The target is a MerR family transcriptional regulator from an unclassified Pseudanabaena, possibly a single domain of the protein: MCTKRDLERKFGIADTTVVRTLKACGLSTRKRRYTAEEVRQFEAARQLFKAGYSVSDVQRYFSLKEVSTDVSYYLQQETD

The starting binder is an antibody Fv: VH: QVQLQQPGAELVKPGASVKLSCKASGYTFTNYYIHWVKQRPGHGLEWIGEINPKKGKINYNEKIQKKATLTADKSSSTAFMQLSSLTSEDSAVYYCARSGPLDPFDVWGAGTTVTVSS VL: DILLTQSPAILSVSPGERVSFSCRASQSVYRSLHWYQQRTNGSPRLLIKYANTLASGIPSRFSGSGSGTDFTLSINSVESEDIANYYCQQSSSSTFTFGSGTKLEIK

A model of the two together, with the target as the first chain:
Amino acid sequence: MCTKRDLERKFGIADTTVVRTLKACGLSTRKRRYTAEEVRQFEAARQLFKAGYSVSDVQRYFSLKEVSTDVSYYLQQETD
Amino acid sequence: QVQLQQPGAELVKPGASVKLSCKASGYTFTNYYIHWVKQRPGHGLEWIGEINPKKGKINYNEKIQKKATLTADKSSSTAFMQLSSLTSEDSAVYYCARSGPLDPFDVWGAGTTVTVSS
Amino acid sequence: DILLTQSPAILSVSPGERVSFSCRASQSVYRSLHWYQQRTNGSPRLLIKYANTLASGIPSRFSGSGSGTDFTLSINSVESEDIANYYCQQSSSSTFTFGSGTKLEIK
């Protein structure tokens, strides 16, 4: 179980970025602790943001996909 | 064969409503968004909205007077758009299209031509 | 809403020439900019996704570039089958928008 502060430390990001990422995953921002599965969803969202996907893209991803955290297909987009 | 099937034409009177269908085949209907796009002659393409057929959640284009109501039927793999209070400005071709979770519109229907005339 | 400005409205070129289409966004859309072709009496067809990735089945003469606010679609050697309207579309915001389109004509 992770708190929001644990997520800040684990990912090296500000509290506002933690909240934004939780919203994009469709996770409640009012929970004090998050499960390992929720943390995996959070990590998948961070990977998509790092690959250049928008908040809207990530929100659509999690709204359509269930709790899938395997985003490797979408991380292979052309970078040149 | 992935397809979105739309009826070719609808002729309707001003003030009436019409319900347009978009039948999906060749893929798992609930794994893709269905979008609706309007095209009037001389006006290009206009996004109307999207529906998540798994959850039924809808996102409409906020800048357009709300004319459309989107629904989806999972059992028939069919999306619907009802257009209400029709005027001549609603005469257009209406496309449905699908998008994957992080993909743009990769499959389009042939479009339904709606003609509003008295 | 994010405005996508395509100019010019019409491009007229000879077969075999290189042509480029411009799309400018009113604010950054990051990489979430896509290109479609629509032939007369046809449905739109996805050409380029996420600025520079060819969609499945699209000939390699098509390419895309840009990020942020300025995007370009190019055809390196125009063929007669490329006569169509070309639209850009953004998915960066919750409301998707299309550009006004550029018509490609062959002289």

The site is mostly helical. One stretch presents Ser56, Asp57, Arg60, Tyr61 and Ser63, flanked by loops at Gly52 to Ser54 and Leu64 to Val67, with Leu48 and the segment from Tyr74 to Glu78 nearby. Binder residues are marked HC (heavy chain) or LC (light chain), and unmarked residues belong to the target. Numbering runs sequentially along each chain and follows no antibody scheme.

At the start, HC Leu102 lies against Leu48, Tyr53, Asp57, Tyr61 and Tyr74. Both chains meet Arg60, the light chain reaches Asp57, and CDR-H2 hydrogen-bonds to the backbone of Ser63 and Leu64. Every structure and binding effect described here is computed, and none has been measured.

## Variant 1: HC 33

Leucine in place of HC Tyr33, in CDR-H1, is predicted to boost binding. The tyrosine rests against Arg60 and Leu64 and hydrogen-bonds to the Arg60 backbone. Leucine keeps the packing and gives up the bond. Across the interface, LC Tyr50 and LC Ser91 gain hydrogen bonds to Asp57, while LC Ser92 loses its bond to Ser54. The smaller side chain may let the light chain settle more closely around Asp57. This variant becomes the running best.

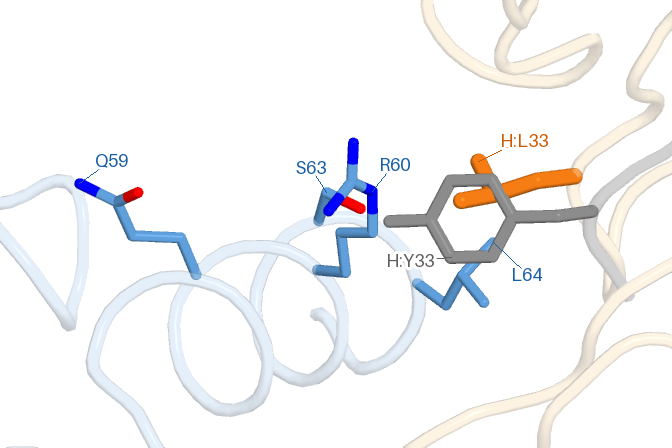
Leucine in place of HC Tyr33 beside Arg60 and Leu64, with the old side chain gray, the new one orange and target residues blue. The close-ups each come from a single predicted structure, whose polar contacts are dashed; some don't hold up in repeat predictions, and the text doesn't count them.

## Variant 2: HC 30, 50, 52 and 102

This variant has histidine in place of HC Thr30, lysine in place of HC Glu50, proline in place of HC Asn52 and aspartate in place of HC Leu102. It underperforms severely in silico and yields no reliable bound structure.

The old contacts suggest several hazards. Lysine puts a positive charge where glutamate pairs with Arg60, proline cannot offer asparagine's bond to the Ser63 backbone, and aspartate brings a negative charge into a largely hydrophobic patch beside Asp57. HC Thr30 only grazes Leu64. No single edit can be blamed, and none is kept.

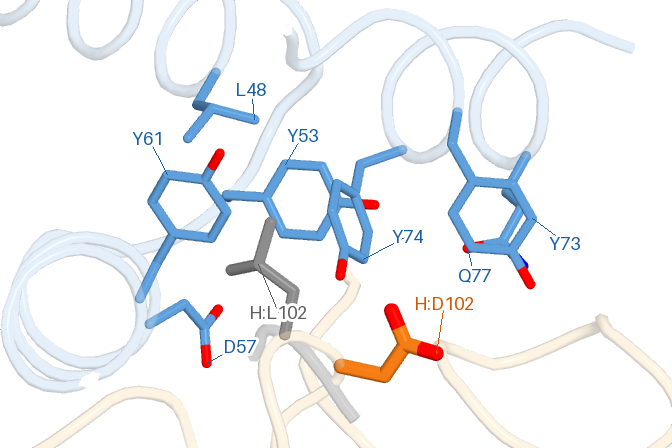
Aspartate in place of HC Leu102, laid onto the earlier pose among Leu48, Tyr53, Asp57, Tyr61 and Tyr74.

## Variant 3: HC 50 and LC 32, 49 and 94

Tryptophan in place of HC Glu50, threonine in place of LC Ser32, phenylalanine in place of LC Lys49 and phenylalanine in place of LC Ser94 are together predicted to be highly damaging. Again the complex cannot be modelled with confidence. HC Glu50 and the backbone of LC Ser94 both hold Arg60, so large rings at these positions may crowd it as well as removing its charge partner. LC Ser32 bonds to Asp57, while the framework residue LC Lys49 has no lasting contact. The set is dropped.

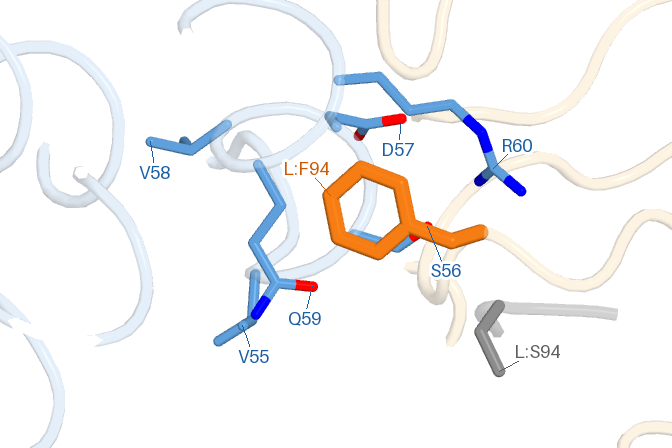
Phenylalanine in place of LC Ser94, laid onto the earlier pose near Ser56, Asp57 and Arg60.

## Variant 4: HC 50

Asparagine in place of HC Glu50, in CDR-H2, is predicted to diminish binding. Glutamate lies along Arg60 and forms a salt bridge with it, whereas the shorter, neutral asparagine makes no stable contact. A backbone bond to Arg60 also passes from LC Ser94 to LC Ser91. Polarity alone appears insufficient without the charge and reach of glutamate, which stays.

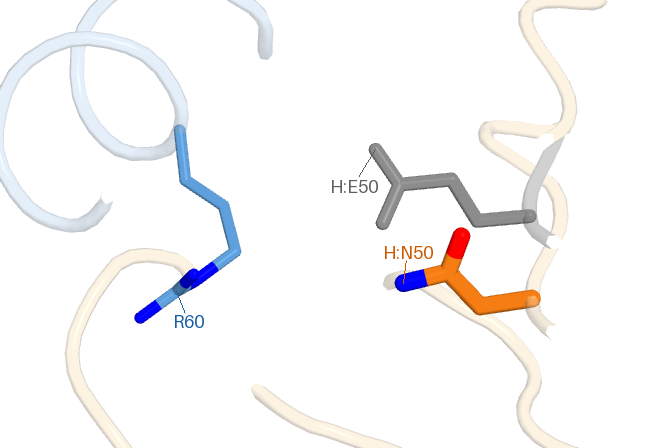
Asparagine in place of HC Glu50, shown with Arg60.

## Variant 5: HC 31 and 101, LC 31 and 96

The edits are glycine in place of HC Asn31, valine in place of HC Pro101, lysine in place of LC Arg31 and tyrosine in place of LC Phe96. The combination underperforms in silico.

Glycine skims Leu64 as asparagine does. Valine keeps proline's packing on Tyr61, Leu64 and Lys65 and trades a backbone bond to Tyr74 for packing. Lysine retains a salt bridge to Glu78 while adding contacts from Ala51 to Tyr53, and tyrosine adds a hydrogen bond to Arg60. These richer contacts do not explain the loss, and the running best is unchanged.

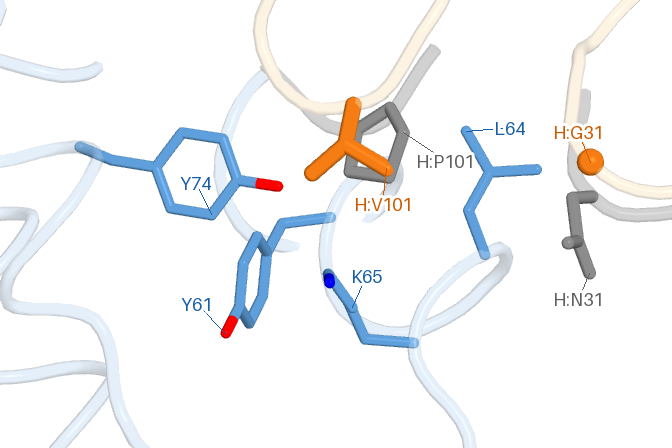
Valine in place of HC Pro101 and glycine in place of HC Asn31, with Tyr61, Leu64, Lys65 and Tyr74.

## Variant 6: LC 50

With valine in place of LC Tyr50, in CDR-L2, predicted binding diminishes. The tyrosine lies against the target's Tyr53 and Asp57 and hydrogen-bonds to the latter. Valine keeps only the contact with Tyr53. It is probably too short to cover Asp57, and it has no hydroxyl to offer. Tyrosine is retained.

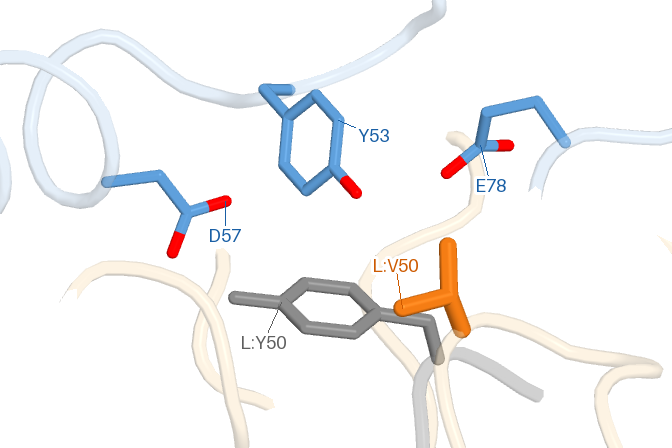
Valine in place of LC Tyr50, near the target's Tyr53 and Asp57.

## Variant 7: LC 32

Glutamine in place of LC Ser32, in CDR-L1, is predicted to diminish binding sharply. Serine hydrogen-bonds to Asp57, but glutamine instead leans on the target's Tyr53, and LC Tyr50 loses its hold on Asp57 too. Small changes around HC Asn52 and HC Pro101 do not compensate. The longer side chain seems to disrupt a close arrangement around the carboxylate, and serine stays.

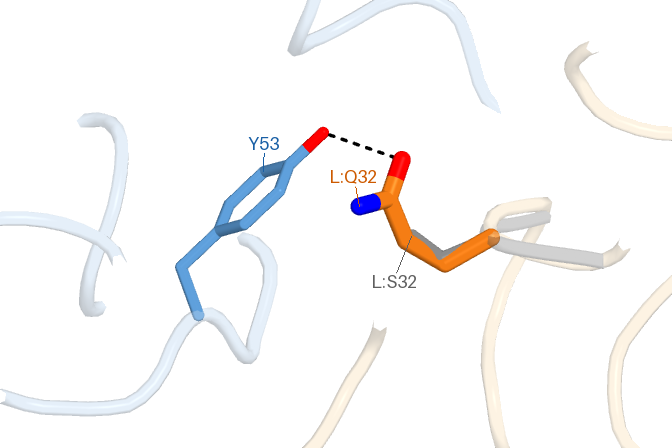
Glutamine in place of LC Ser32 beside the target's Tyr53, with the old binder laid onto the new pose.

## Variant 8: HC 54

Asparagine in place of HC Lys54, in CDR-H2, outperforms the running best in silico. Lysine hydrogen-bonds to the Leu64 backbone, whereas asparagine packs against Lys65. HC Pro101 meanwhile moves its contact from Lys65 to Val67. Removing a positive charge near Lys65 may be worth more than the lost bond. The edit is carried forward.

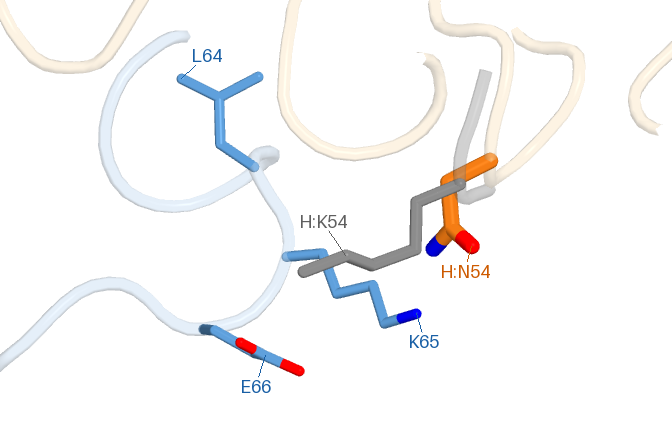
Asparagine in place of HC Lys54, beside Leu64, Lys65 and Glu66.

## Variant 9: HC 54 and 101, LC 91 and 92

Lysine in place of HC Asn54, isoleucine in place of HC Pro101, alanine in place of LC Ser91 and glycine in place of LC Ser92 are predicted to be very damaging as a group.

The binder shifts. Lysine now meets Glu66, and isoleucine gains backbone bonds to Arg60 and Tyr74, but HC Leu33 and HC Glu50 no longer pack on Arg60. Alanine loses serine's bonds to Ser54, Ser56 and Asp57, while LC 92 remains peripheral. Loosening around both Asp57 and Arg60 plausibly accounts for the result, though the edits cannot be separated. All are discarded.

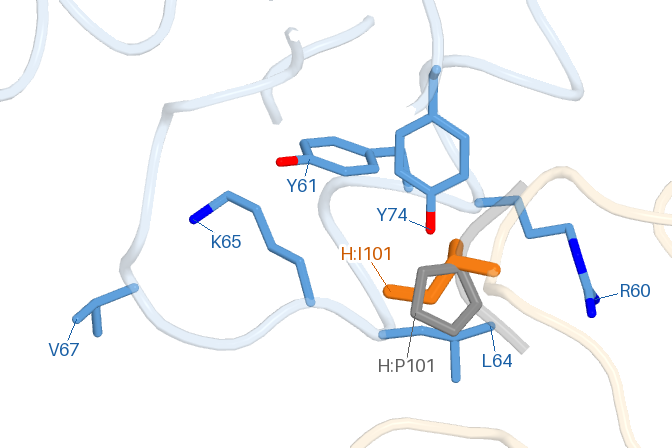
Isoleucine in place of HC Pro101, with Arg60, Tyr61, Leu64, Lys65 and Tyr74.

## Variant 10: HC 54 and LC 30, 53 and 92

Here aspartate in place of HC Asn54 joins glutamine in place of LC Tyr30, tyrosine in place of LC Thr53 and alanine in place of LC Ser92. The set is predicted to be advantageous.

Aspartate still packs on Lys65, and its charge may suit that neighbor, although no salt bridge appears. LC Tyr53 keeps threonine's contacts with Gln77 and adds a bond to the Glu78 backbone. LC Gln30 and LC Ala92 touch the target only lightly, like their predecessors. The gain belongs to the group, which forms the new running best.

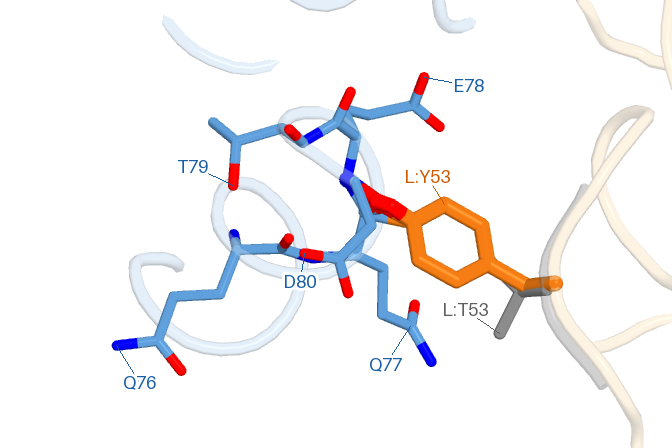
Tyrosine in place of LC Thr53, alongside Gln77 and Glu78.

## Variant 11: LC 53

Glutamate in place of LC Tyr53, in CDR-L2, is predicted to be tolerated, with little change in binding. It still packs on Gln77 but loses the bonds to the backbone of Gln77 and Glu78, while LC Arg31 gains contact with Gly52. Those bonds at the rim of the site apparently contribute little. The running best keeps tyrosine.

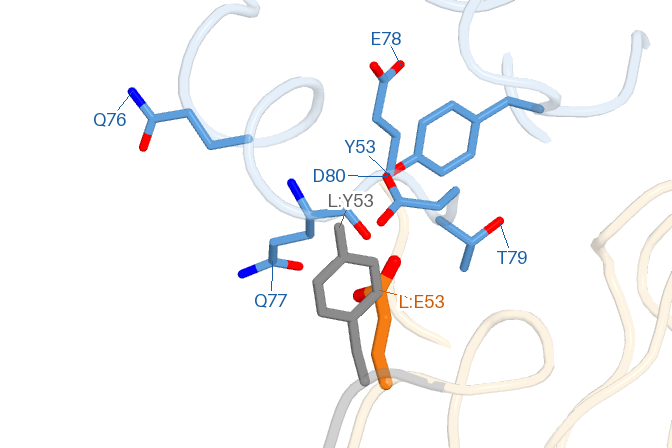
Glutamate in place of LC Tyr53, near Gln77 and Glu78.

## Variant 12: HC 33 and 52, LC 31 and 32

A variant with phenylalanine in place of HC Leu33, isoleucine in place of HC Asn52, glycine in place of LC Arg31 and arginine in place of LC Ser32 underperforms in silico.

Phenylalanine preserves packing on Arg60 and Leu64, isoleucine touches Ser63 without asparagine's hydrogen bond, and glycine gives up only faint contacts. The new arginine forms a salt bridge with Asp57, yet the binder moves, and packing is lost between HC Glu50 and Arg60 and between HC Leu102 and Leu48. The added bulk may displace these central contacts. The edits are not adopted.

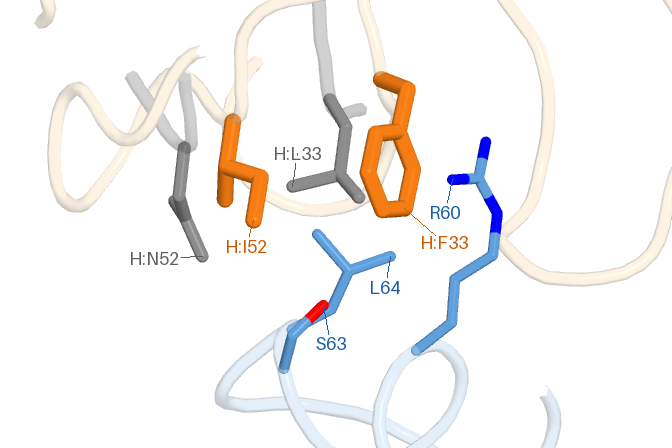
Phenylalanine in place of HC Leu33 and isoleucine in place of HC Asn52, with Arg60, Ser63 and Leu64.

## Variant 13: HC 101 and LC 53, 91 and 93

Serine in place of HC Pro101, asparagine in place of LC Tyr53, and threonine in place of both LC Ser91 and LC Ser93 are predicted to diminish binding. The threonines reproduce the serines' hydrogen bonds. HC Ser101 exchanges packing on Tyr61, Leu64 and Val67 for a backbone bond to Tyr74, LC Asn53 disengages, and LC Tyr50 loses its bond to Asp57. Which change matters is unclear, and the running best stands.

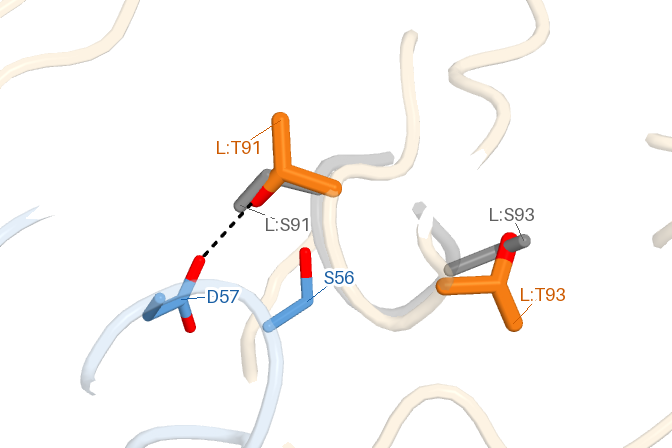
Threonine in place of LC Ser91 and of LC Ser93, beside Ser56 and Asp57.

## Variant 14: HC 101

Asparagine in place of HC Pro101, in CDR-H3, performs about level with the running best in silico. As with serine, proline's packing gives way to a backbone bond to Tyr74, and LC Tyr50 loses its bond to Asp57. These changes therefore seem insufficient to explain the previous variant's decline. They also suggest that LC Tyr50 matters for its packing, beyond its hydroxyl. Proline remains.

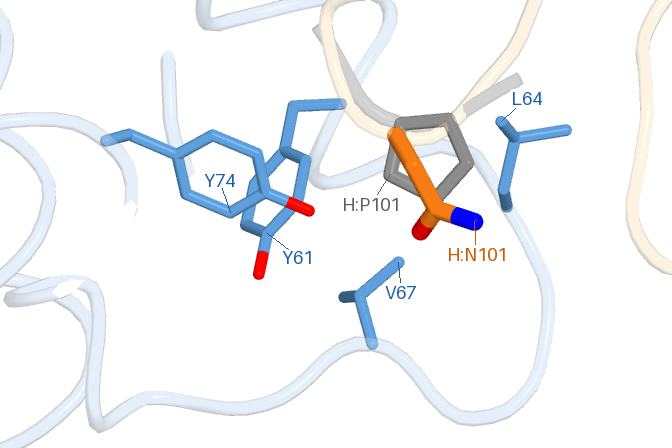
Asparagine in place of HC Pro101, with Tyr61, Leu64, Val67 and Tyr74.

## Variant 15: HC 50

Methionine in place of HC Glu50 is predicted to be severely damaging. Although similar to glutamate in length, it forms no salt bridge and scarcely reaches Arg60. LC Ser94 also loses its bond to that arginine, and HC Pro101 leaves Val67. Together with the asparagine result, this points to the negative charge as the key feature. Glutamate is kept.

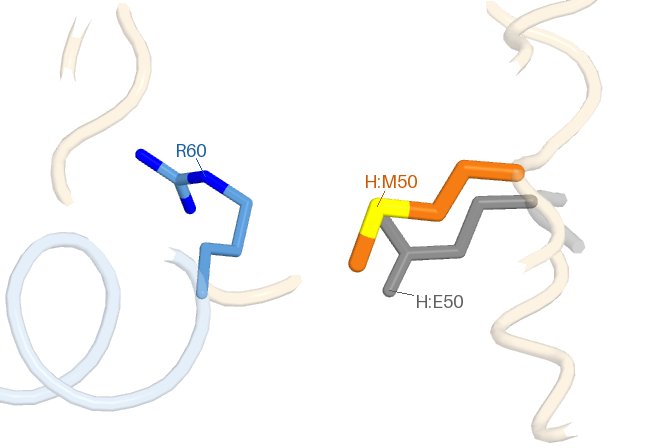
Methionine in place of HC Glu50, shown with Arg60.

## Variant 16: LC 53

Threonine in place of LC Tyr53 restores the original residue and leaves predicted binding essentially unchanged. The contacts with Gln77 and Glu78 lapse, while LC Arg31 bonds to the Ala51 backbone and packs on Gly52. The gain in variant 10 thus probably comes from among its other edits. The running best is not replaced.

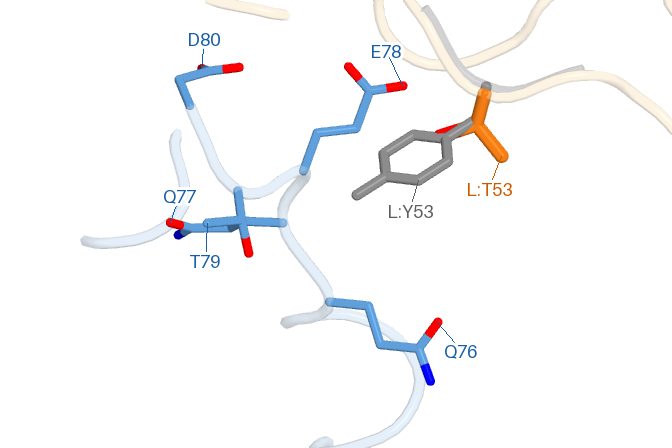
Threonine in place of LC Tyr53, near Gln77 and Glu78.

## The resulting design

The best design overall is variant 10: VH: QVQLQQPGAELVKPGASVKLSCKASGYTFTNYLIHWVKQRPGHGLEWIGEINPDKGKINYNEKIQKKATLTADKSSSTAFMQLSSLTSEDSAVYYCARSGPLDPFDVWGAGTTVTVSS VL: DILLTQSPAILSVSPGERVSFSCRASQSVQRSLHWYQQRTNGSPRLLIKYANYLASGIPSRFSGSGSGTDFTLSINSVESEDIANYYCQQSASSTFTFGSGTKLEIK

It differs from the start by HC Leu33, HC Asp54, LC Gln30, LC Tyr53 and LC Ala92. It far outperforms the starting antibody in silico, and its interface is modelled with confidence.

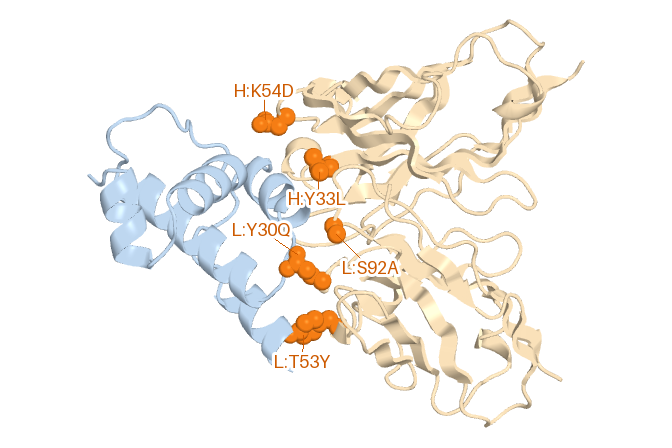
The final complex, with the target pale blue, the binder pale orange and the side chains that differ from the start as orange spheres.

## What the target asks of a binder

The predictions favor a binder organized around Arg60 and Asp57. Arg60 calls for glutamate at HC 50, supported by packing from HC Leu33 and LC Phe96 and by the backbone of LC Ser94. Leucine is preferred to tyrosine at HC 33. Asp57 is best served by a small hydroxyl-bearing residue at LC 32 and the tyrosine ring at LC 50, with LC Ser91 adding a hydrogen bond.

HC Leu102 fills the patch formed by Leu48, Tyr53, Tyr61 and Tyr74, so a hydrophobic residue is the expected choice, although this position is never edited alone. Near Lys65, asparagine is favored over lysine at HC 54, and aspartate is compatible with the best result. LC 53 accepts quite different side chains, and HC 101 accepts asparagine as well as proline.

The predictions argue against removing the charge at HC 50, lengthening LC 32 or replacing the ring at LC 50 with a short aliphatic group. They also caution against pursuing extra contacts when the binder must shift away from its hold on Arg60 to make them.